The target is mandelate racemase, a bacterial enzyme that interconverts the mirror-image forms of mandelate. The site is a surface patch of helices and loops, and the binder is a helical miniprotein of 80 residues.

Target sequence: MTIVRVDTATTALPLPEPLHLGAMTVTHREYSAVQVTADDGTIGVAYCLSREAPMAEIVERLVAPHAIGADADDPAAAWERMLRGSAIVGRVGLVRRAIGLVDIALWDIAARRAGVPLWTLLGTGEGPRDAMLVAAYPSPNRTPREVADEVLGQAAGWSQVKISRIPDPAYMRDLIAMLNAELPAKTGLVVDAGFGWNDADAALAEIAQWGDPRLAWLEDPLLPEDAEGVARIRRGCGLAVAVGDEVTDPAVLKALVDVGGVDALRLDVVAIGGVTPARELIAWAAERGVPLSGHVYPEVTAHLGIQVETFARGINPYDPAPSFIKGGPRFSGGVTPGGAPGLGFALDSTVFRFERN

Starting binder: MSERERRHEERRRAIERLREKYPPSDPEQFDRLARFAVKNDTFFELFVAAFASGDEELVEAFRKGGGPEGARLLERARRA

This is the structural model for those sequences.
Amino acid sequence: MTIVRVDTATTALPLPEPLHLGAMTVTHREYSAVQVTADDGTIGVAYCLSREAPMAEIVERLVAPHAIGADADDPAAAWERMLRGSAIVGRVGLVRRAIGLVDIALWDIAARRAGVPLWTLLGTGEGPRDAMLVAAYPSPNRTPREVADEVLGQAAGWSQVKISRIPDPAYMRDLIAMLNAELPAKTGLVVDAGFGWNDADAALAEIAQWGDPRLAWLEDPLLPEDAEGVARIRRGCGLAVAVGDEVTDPAVLKALVDVGGVDALRLDVVAIGGVTPARELIAWAAERGVPLSGHVYPEVTAHLGIQVETFARGINPYDPAPSFIKGGPRFSGGVTPGGAPGLGFALDSTVFRFERN
Amino acid sequence: MSERERRHEERRRAIERLREKYPPSDPEQFDRLARFAVKNDTFFELFVAAFASGDEELVEAFRKGGGPEGARLLERARRA
């Protein structure tokens, strides 16, 4: 059984309301998807948050030619073909994300052909998975009280809720204090800094102004390649630290662990290059006692057996499942991937229109 | 024949012997899982351990994706 076809599509989906991120206003989220076909007619699918990157074109030109002709029951061998075939311009970055998009679809095919859900092939168990909600992005146009009320209105049923940092220490102090006092005792607070500090000294000086923050973790304080700087922040602020949301190079994540820079790794299954390298990294981290938390893609991440992340309706087109899928995991007291073969979902054909050419 | 292809052929023969010695209750499911097991080292070990056990409870635990039961299943396979 061989792969015979790779189709791509890109669409932009509106948010219910404009999302204000400092000087930027986001009204839509862009997604790219693949539909991969084996010669027995089995179809696997995957999607990514493309953020205006030319993901469909990268898949078509640089990755798909190396997936076609691959063994439908051996995604790891197909992954190697895609990596090697694109190595001159790829290995990391957008090409690695494109490999990831195709690899997820190949694992979907392999699991569908095996007649089991993907988590069976991966050996990760039926769930449920622990889950976090990205609940709100603060902005200067809203008070800490308004943001806290938005988070609290959505907190029930989540083990963690996430807010983003803004560069206003008094605002963050007040918001964190409200949430620390008012969130359910079992619900952790995550603050995502989005690489917002230039160095550890700047991060530590600002965090010192947050009062007495109680966080499940501080996320992505610096660019992840500065593993020593991340480690310095962790030791200096006394908060747990997690890093990895957009990392495409596994060596960067391993360096963070090796220097004692993190309490957890964040793992984006598309960015890291697909299920194939994700399962290796999960095993590597488990041997070292480092937990992983998924970035985006709750319906794929649930099969990997790690913490799942999803989004409030105003941040991505989710509630809490993506609006553009049919089927997928159940969100009830955690995230259960379910017993359907493969990834257990289909892409909405009215949203993703695959063209043959 | 490459080393990879030789390993896959050895596994096909081992799975054929497993099927003969421990006939599965659902032969079609067995054969679907076997195609993947031929090509995946870890899954092959768990697949063989589950179906050689003769224990439908362990086969069902394997179908549910292992987790703590997968680790116990692998441990039993190593003792046998």
């Amino acid at each position: 059984m061989t792969i015979v076809r790779v189709d791509t599509a890109t669409t932009a989906l509106p948010l219910p309301e404009p999302l204000h991120l400092g000087a930027m206003t986001v009204t839509h989220r862009e997604y790219s998807a693949v539909q991969v076909t084996a010669d027995d007619g089995t179809i696997g699918v995957a999607y990514c948050l493309s953020r205006e990157a030319p993901m469909a074109e990268i898949v078509e030109r640089l990755v798909a030619p190396h997936a076609i002709g691959a063994d439908a029951d051996d995604p790891a061998a197909a992954w190697e073909r895609m990596l090697r075939g694109s190595a001159i311009v790829g290995r990391v970055g957008l090409v690695r994300r494109a490999i990831g998009l195709v690899d997820i679809a190949l694992w979907d095919i392999a699991a569908r052909r095996a007649g089991v859900p993907l988590w069976t092939l991966l050996g990760t168990g039926e769930g449920p998975r622990d889950a976090m909600l990205v609940a709100a992005y603060p902005s200067p146009n809203r008070t800490p009280r308004e943001v806290a009320d938005e988070v609290l209105g959505q907190a029930a049923g989540w083990s963690q809720v996430k807010i983003s940092r803004i560069p206003d220490p008094a605002y963050m102090r007040d918001l964190i204090a409200m949430l620390n006092a008012e969130l359910p005792a079992k619900t952790g607070l995550v603050v995502d800094a989005g690489f917002g500090w230039n160095d550890a000294d700047a991060a530590l000086a600002e965090i010192a102004q947050w009062g007495d923050p109680r966080l499940a973790w501080l996320e992505d304080p610096l660019l992840p390649e500065d593993a020593e700087g991340v480690a310095r922040i962790r030791r200096g602020c006394g908060l747990a630290v997690a890093v990895g949301d957009e990392v495409t190079d596994p060596a960067v994540l391993k360096a963070l662990v090796d220097v004692g820079g993190v309490d957890a790794l964040r793992l984006d299954v598309v960015a890291i290059g697909g299920v194939t390298p994700a399962r290796e990294l999960i095993a590597w981290a488990a041997e070292r006692g480092v937990p992983l938390s998924g970035h985006v893609y709750p319906e794929v991440t649930a099969h990997l057996g790690i913490q799942v992340e999803t989004f409030a309706r105003g941040i991505n087109p989710y509630d809490p499942a993506p609006s553009f899928i049919k089927g997928g995991p159940r969100f009830s007291g955690g995230v259960t991937p379910g017993g359907a073969p493969g990834l257990g979902f289909a892409l909405d054909s009215t949203v993703f229109r695959f063209e043959r050419n | 024949m490459s080393e990879r292809e030789r390993r896959h052929e050895e596994r096909r023969r081992a799975i054929e012997r497993l099927r003969e010695k421990y006939p599965p209750s659902d032969p079609e499911q067995f054969d679907r899982l076997a195609r993947f097991a031929v090509k995946n080292d870890t899954f092959f070990e768990l697949f063989v351990a589950a179906f050689a056990s003769g224990d439908e409870e362990l086969v069902e635990a394997f179908r549910k994706g292992g987790g703590p039961e997968g680790a116990r299943l692998l441990e039993r396979a190593r003792r046998a």

The site includes nonpolar Trp107, Ala110, Ala114, Val116, Trp119 and Leu121, acidic Asp71, Asp73 and Asp74, basic Arg113 and Arg279, and a loop from Gly123 to Glu126. All structures and binding effects here come from computation, with no laboratory measurement.

## Trial 1

Q: What follows from swapping the binder's arginine 4 to lysine and histidine 8 to asparagine in helix 1, with arginine 32 to aspartate in helix 2?

A: The design ranks far worse and is dropped. Originally, Arg4 forms a salt bridge with the target's Asp74, His8 grazes that residue, and Arg32 rests against the target's Ala114. The variant has no reliable pose, so the responsible swap cannot be identified.

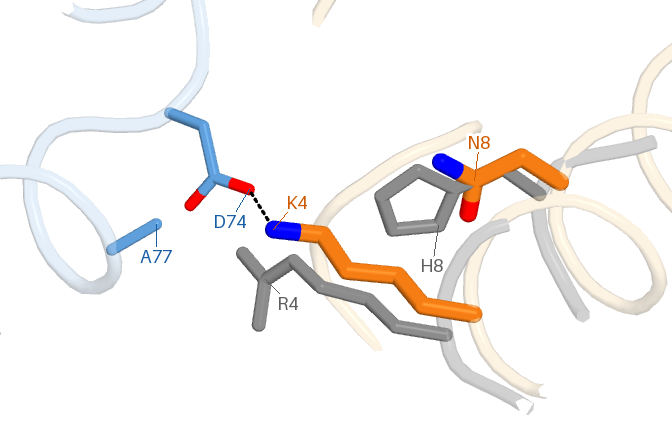
Arginine 4 to lysine and histidine 8 to asparagine near the target's Asp74 and Ala77, with old side chains gray, new ones orange and target residues blue. Here and below, any dashes link polar atoms that lie close in one sampled model; the text goes by what most predictions agree on, which may be fewer bonds.

## Trial 2

Q: How does leucine 33 to valine, in helix 2, affect the starting binder?

A: It is predicted to be very damaging, and leucine stays. Leu33 packs against the target's Val116, whereas the valine variant cannot be placed with confidence. Valine is shorter and less comfortable in a helix, so it may fail to preserve that nonpolar contact.

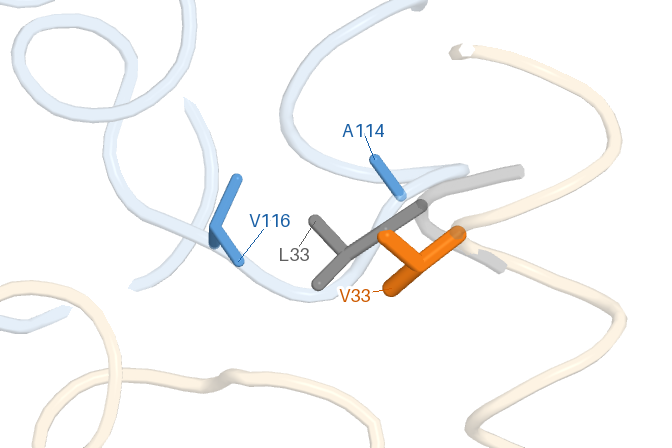
Leucine 33 to valine, with the target's Ala114 and Val116.

## Trial 3

Q: What does arginine 63 to leucine do in helix 4?

A: The modelled interaction gets much stronger, making this the best design so far. Both residues hydrogen-bond through their backbone to the target's Thr120, so that contact does not explain the gain. A compact nonpolar side chain may suit this spot, near the target's Val116, better than a long charged one.

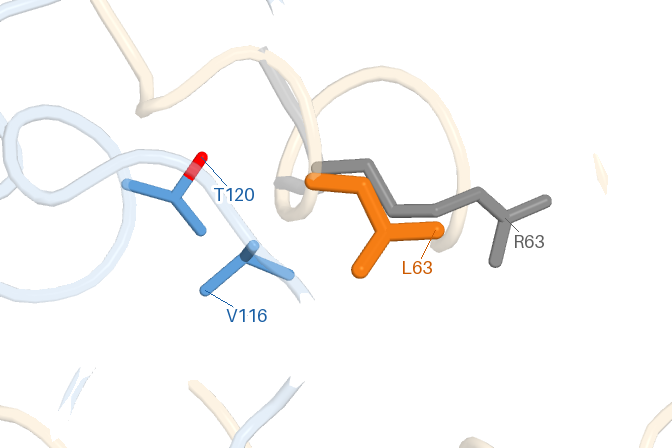
Arginine 63 to leucine, with the target's Val116 and Thr120.

## Trial 4

Q: With Leu63 in place, what comes of leucine 46 to arginine in helix 3?

A: The ranking hardly moves, and the swap is not kept. Leu46 has no consistent contact with the target, while arginine reaches the backbone of the target's Thr120 and forms a hydrogen bond. The cost of pinning down a flexible side chain may offset that bond.

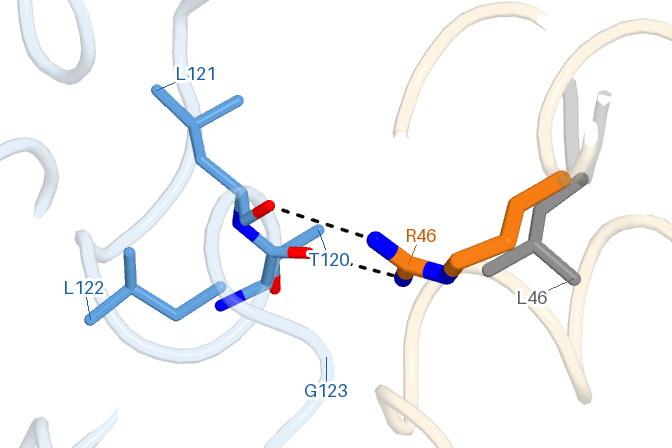
Leucine 46 to arginine, with the target's Thr120 through Gly123.

## Trial 5

Q: How does the binder respond to leucine 63 to glutamine, plus glycine 67 to threonine in the loop after helix 4?

A: The pair is expected to reduce affinity sharply and is discarded. The binder shifts, losing the backbone hydrogen bonds from position 63 to the target's Thr120 and from Gly65 to the target's Gly125. Gly67 skims the target's Gly123 and Gly125, while Thr67 skims Trp119 instead. The binder's Gln29 gains a hydrogen bond to the target's Ala114 backbone, apparently too little compensation. Either swap could drive the shift.

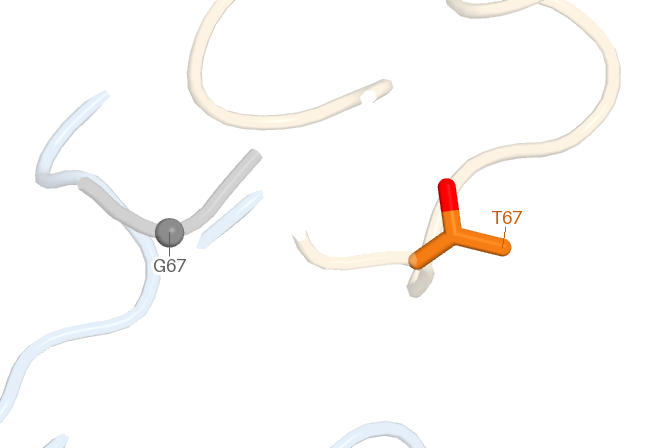
Glycine 67 to threonine, with the old binder laid onto the new pose and no target residue close enough to draw.

## Trial 6

Q: What about leucine 33 to tryptophan together with lysine 64 to arginine in helix 4?

A: This variant ranks far worse, so neither swap is retained. In the best design so far, Leu33 sits against the target's Val116, and Lys64 forms a backbone-to-backbone hydrogen bond with the target's Glu126. The new pose is uncertain. Tryptophan may be too bulky where valine seemed too short, although this pair cannot establish that.

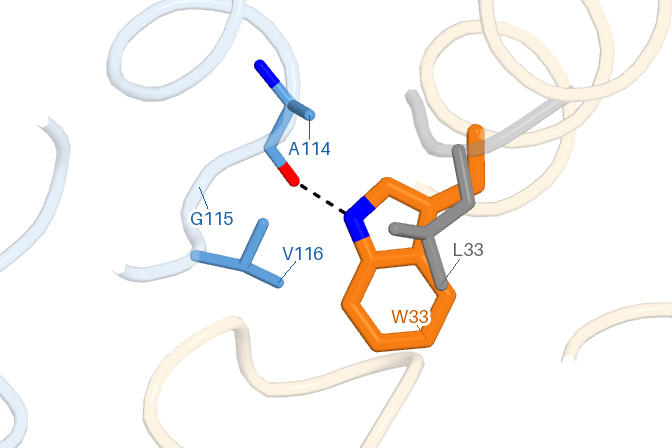
Leucine 33 to tryptophan, with the target's Ala114, Gly115 and Val116.

## Trial 7

Q: At the end of helix 4, what results from phenylalanine 62 to arginine, lysine 64 to leucine and, in the adjoining loop, glycine 65 to glutamate?

A: The modelled interaction gets much weaker, and all three are dropped. Beforehand, Phe62 brushes the target's Thr120, while Lys64 and Gly65 pair their backbones with the target's Glu126 and its Thr124 and Gly125, respectively. No dependable pose emerges afterward. Glycine permits close backbone approach, which glutamate might obstruct, but the other swaps could also contribute.

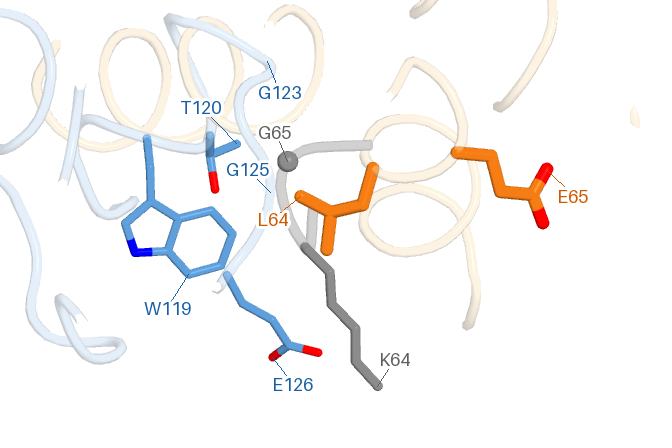
Glycine 65 to glutamate and lysine 64 to leucine, laid onto the earlier pose beside the target's Trp119, Thr120, Gly123, Gly125 and Glu126.

## Trial 8

Q: How do arginine 32 to tyrosine, phenylalanine 43 to leucine in helix 3, and lysine 64 to isoleucine fare together?

A: They are expected to hurt badly and are not kept. The original residues meet the target's Ala114, Leu121 and Glu126, respectively, and the variant finds no convincing placement. Losing the Phe43 ring could loosen the packing on Leu121, though three simultaneous swaps leave the cause open.

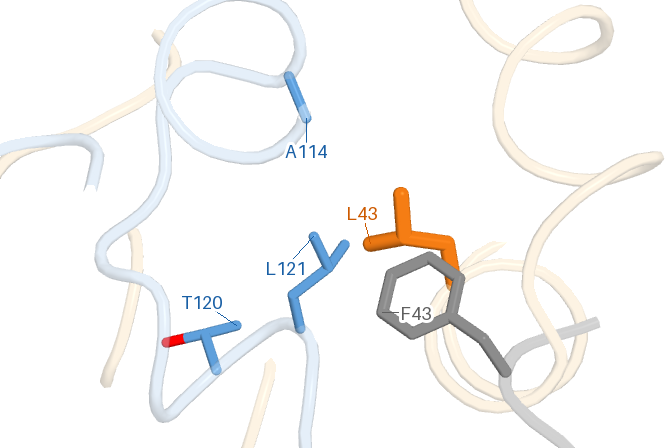
Phenylalanine 43 to leucine, with the target's Ala114, Thr120 and Leu121.

## Trial 9

Q: What is the effect of threonine 42 to aspartate in helix 3?

A: The swap is predicted to be tolerated, with no clear gain, and threonine stays. Neither side chain makes lasting contact with the target, so the added negative charge apparently has no partner here.

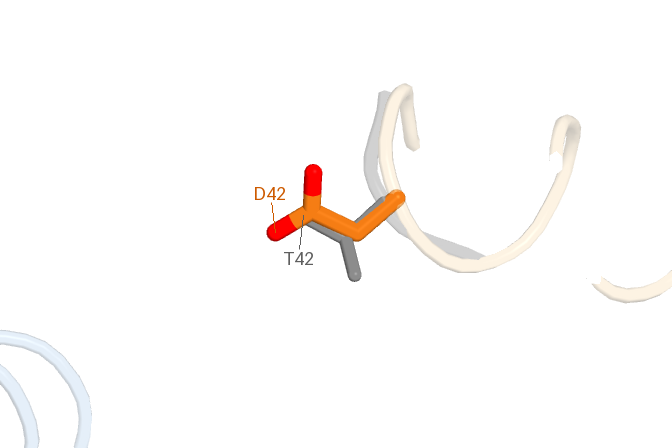
Threonine 42 to aspartate, with no target residue near enough to draw.

## Trial 10

Q: Where does the design rank after leucine 63 to arginine and, in helix 5, arginine 78 to leucine?

A: It ranks worse and is set aside. Position 63 keeps its backbone hydrogen bond to the target's Thr120, and position 78 has no regular target contact in either form. Elsewhere, the binder's Phe36 loses its packing against the target's Ala110. The decline agrees with the preference for leucine in trial 3, although Leu78 may share responsibility.

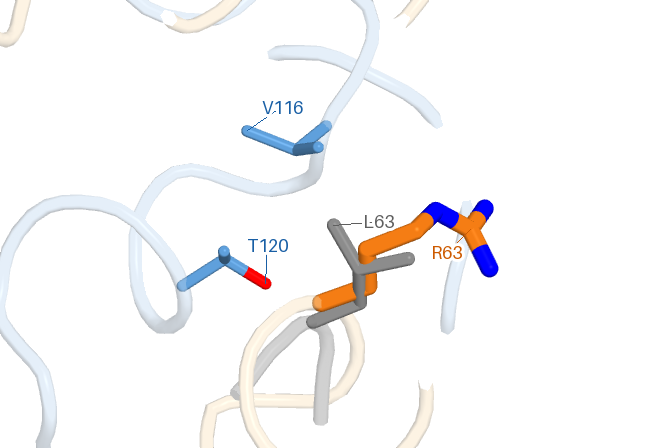
Leucine 63 to arginine, with the target's Val116 and Thr120.

## Trial 11

Q: What happens with phenylalanine 36 to methionine in helix 2, alongside lysine 64 to isoleucine?

A: A large loss of affinity is predicted, and both are discarded. Phe36 nestles among the target's Trp107, Ala110 and Leu121, and Lys64 bonds to the target's Glu126 backbone. The variant's placement is unresolved. Flexible methionine may fill that nonpolar patch less well than a flat ring, but Ile64, also present in trial 8, is another suspect.

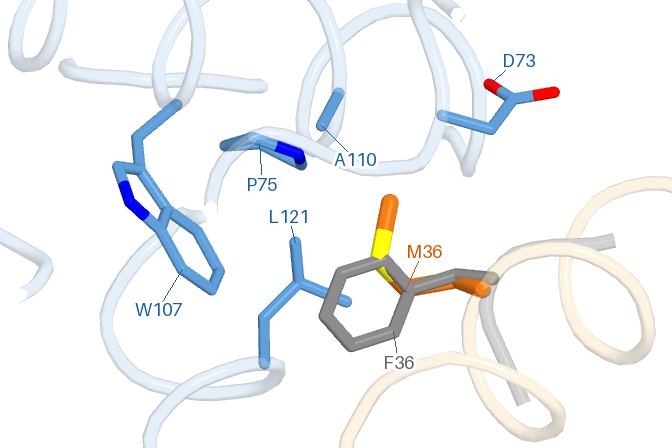
Phenylalanine 36 to methionine, with the target's Asp73, Pro75, Trp107, Ala110 and Leu121.

## Trial 12

Q: What does glutamine 29 to methionine in helix 2 yield when combined with threonine 42 to aspartate and leucine 46 to arginine?

A: The combination is expected to enhance affinity and becomes the best design so far. None of the replaced residues touches the target consistently, nor does Met29. Asp42, however, now forms a salt bridge with the target's Arg279, and Arg46 hydrogen-bonds to the target's Leu121 backbone despite lying near the like charge of Arg279. The binder's Arg32 also gains a hydrogen bond to the target's Ala114 backbone.

Asp42 and Arg46 each make little difference alone. They may cooperate, with the acid easing repulsion between the arginines, but an effect of Met29 cannot be excluded.

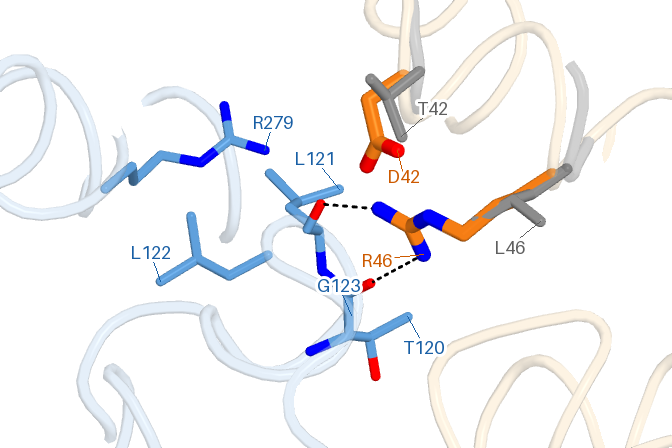
Leucine 46 to arginine and threonine 42 to aspartate, with the target's Thr120 through Gly123 and Arg279.

## Trial 13

Q: On that background, what comes of asparagine 40 to aspartate, in the loop before helix 3, and glycine 70 to methionine in helix 5?

A: The modelled interaction gets stronger, and both swaps carry forward. Asn40 only grazes the target's Trp107 and Arg279, whereas the similarly sized but charged Asp40 forms a salt bridge with Arg279. Position 70 has no persistent target contact either way. The binder's Arg32 loses its hydrogen bond to Ala114, and its Lys39 stops packing on the target's Asp71. The new salt bridge plausibly explains the gain, though Asp40 is never tried alone.

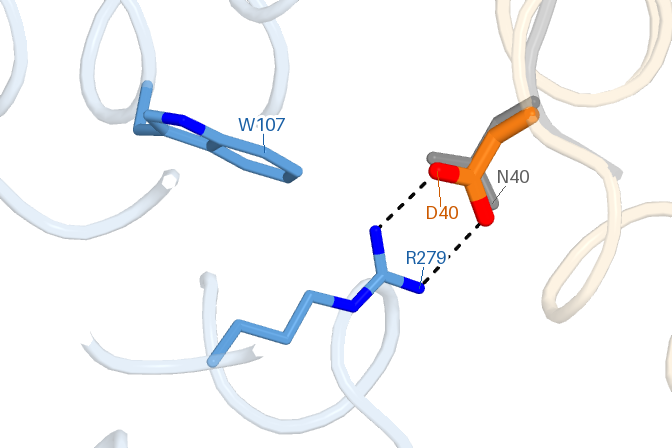
Asparagine 40 to aspartate, with the target's Trp107 and Arg279.

## Trial 14

Q: What is the result of arginine 32 to leucine, phenylalanine 43 to tyrosine and glycine 65 to tyrosine?

A: The set is predicted to be highly damaging and is dropped. Tyr43 still packs on the target's Leu121, but Leu32 only skims Arg113 and Ala114, where arginine rested against Ala114. Position 65 trades light contact with the target's Trp119 and Gly123 through Gly125 for light contact with Val116 and Thr120.

The binder moves, bringing its Glu69 against the target's Gly123 and Gly125, and its Met70 against Trp119. Arg46 leaves the target's Arg279, but Leu33 loses Val116 and Leu63 loses its bond to Thr120. A bulky ring at position 65 may force this rearrangement, though no swap is isolated.

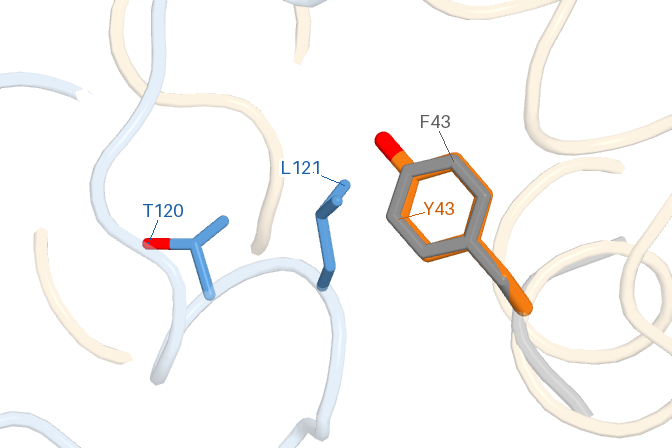
Phenylalanine 43 to tyrosine, with the target's Thr120 and Leu121.

## Trial 15

Q: What does lysine 64 to arginine do by itself?

A: Predicted affinity is essentially unchanged, so lysine stays. Both long, positive residues lie against the target's Glu126 and form the same backbone hydrogen bond with it. This points toward Trp33 as the problem in trial 6, although the surrounding design differs.

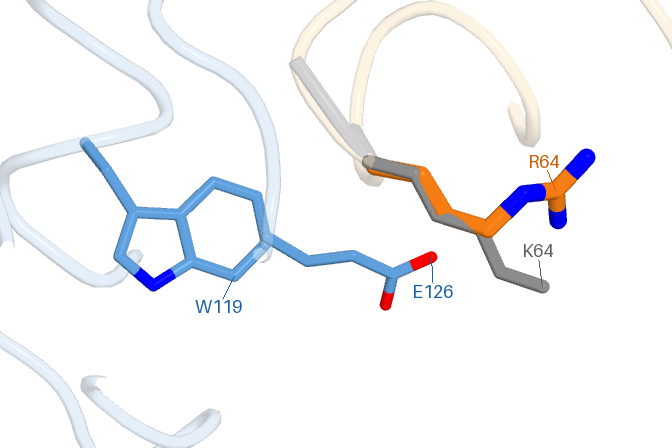
Lysine 64 to arginine, with the target's Trp119 and Glu126.

## The resulting design

The best design overall comes from trial 13 and carries Met29, Asp40, Asp42, Arg46, Leu63 and Met70. It ranks far better than the start, and its interface is predicted with confidence.

Final binder: MSERERRHEERRRAIERLREKYPPSDPEMFDRLARFAVKDDDFFERFVAAFASGDEELVEAFLKGGGPEMARLLERARRA

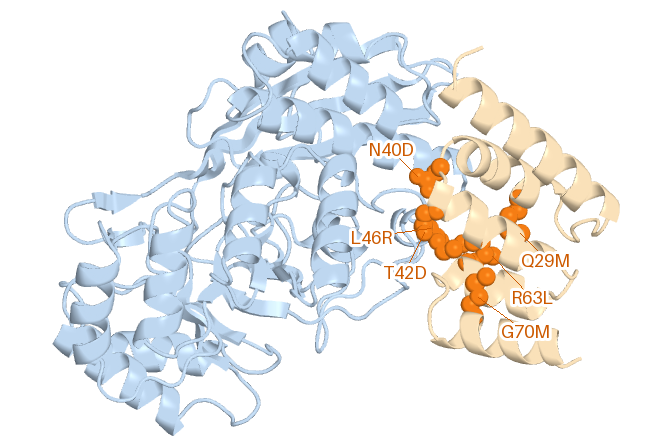
The whole final complex, with the target pale blue, the binder pale orange and side chains that differ from the start as orange spheres.

The predictions favor a nonpolar center, with the binder's Leu33 against the target's Val116, Phe36 among Trp107, Ala110 and Leu121, and Phe43 on Leu121. Leucine is also preferred at binder position 63, beside the target's Thr120. Single swaps support the two leucines, while the case for the rings rests on contacts and combined swaps.

Around that center, the favored design pairs opposite charges: binder Arg4 with target Asp74, binder Lys39 with target Asp71, and binder Asp40 and Asp42 with target Arg279. The binder's Arg32 rests on Ala114, its Arg35 and Arg46 hydrogen-bond to the target's backbone, and either lysine or arginine serves at position 64 beside Glu126.

The predictions argue against shrinking Leu33 or restoring arginine at position 63. More tentatively, they discourage a bulky residue at 33, branched nonpolar residues at 64, and side chains in place of Gly65 or Gly67, where the binder runs close to the target's loop.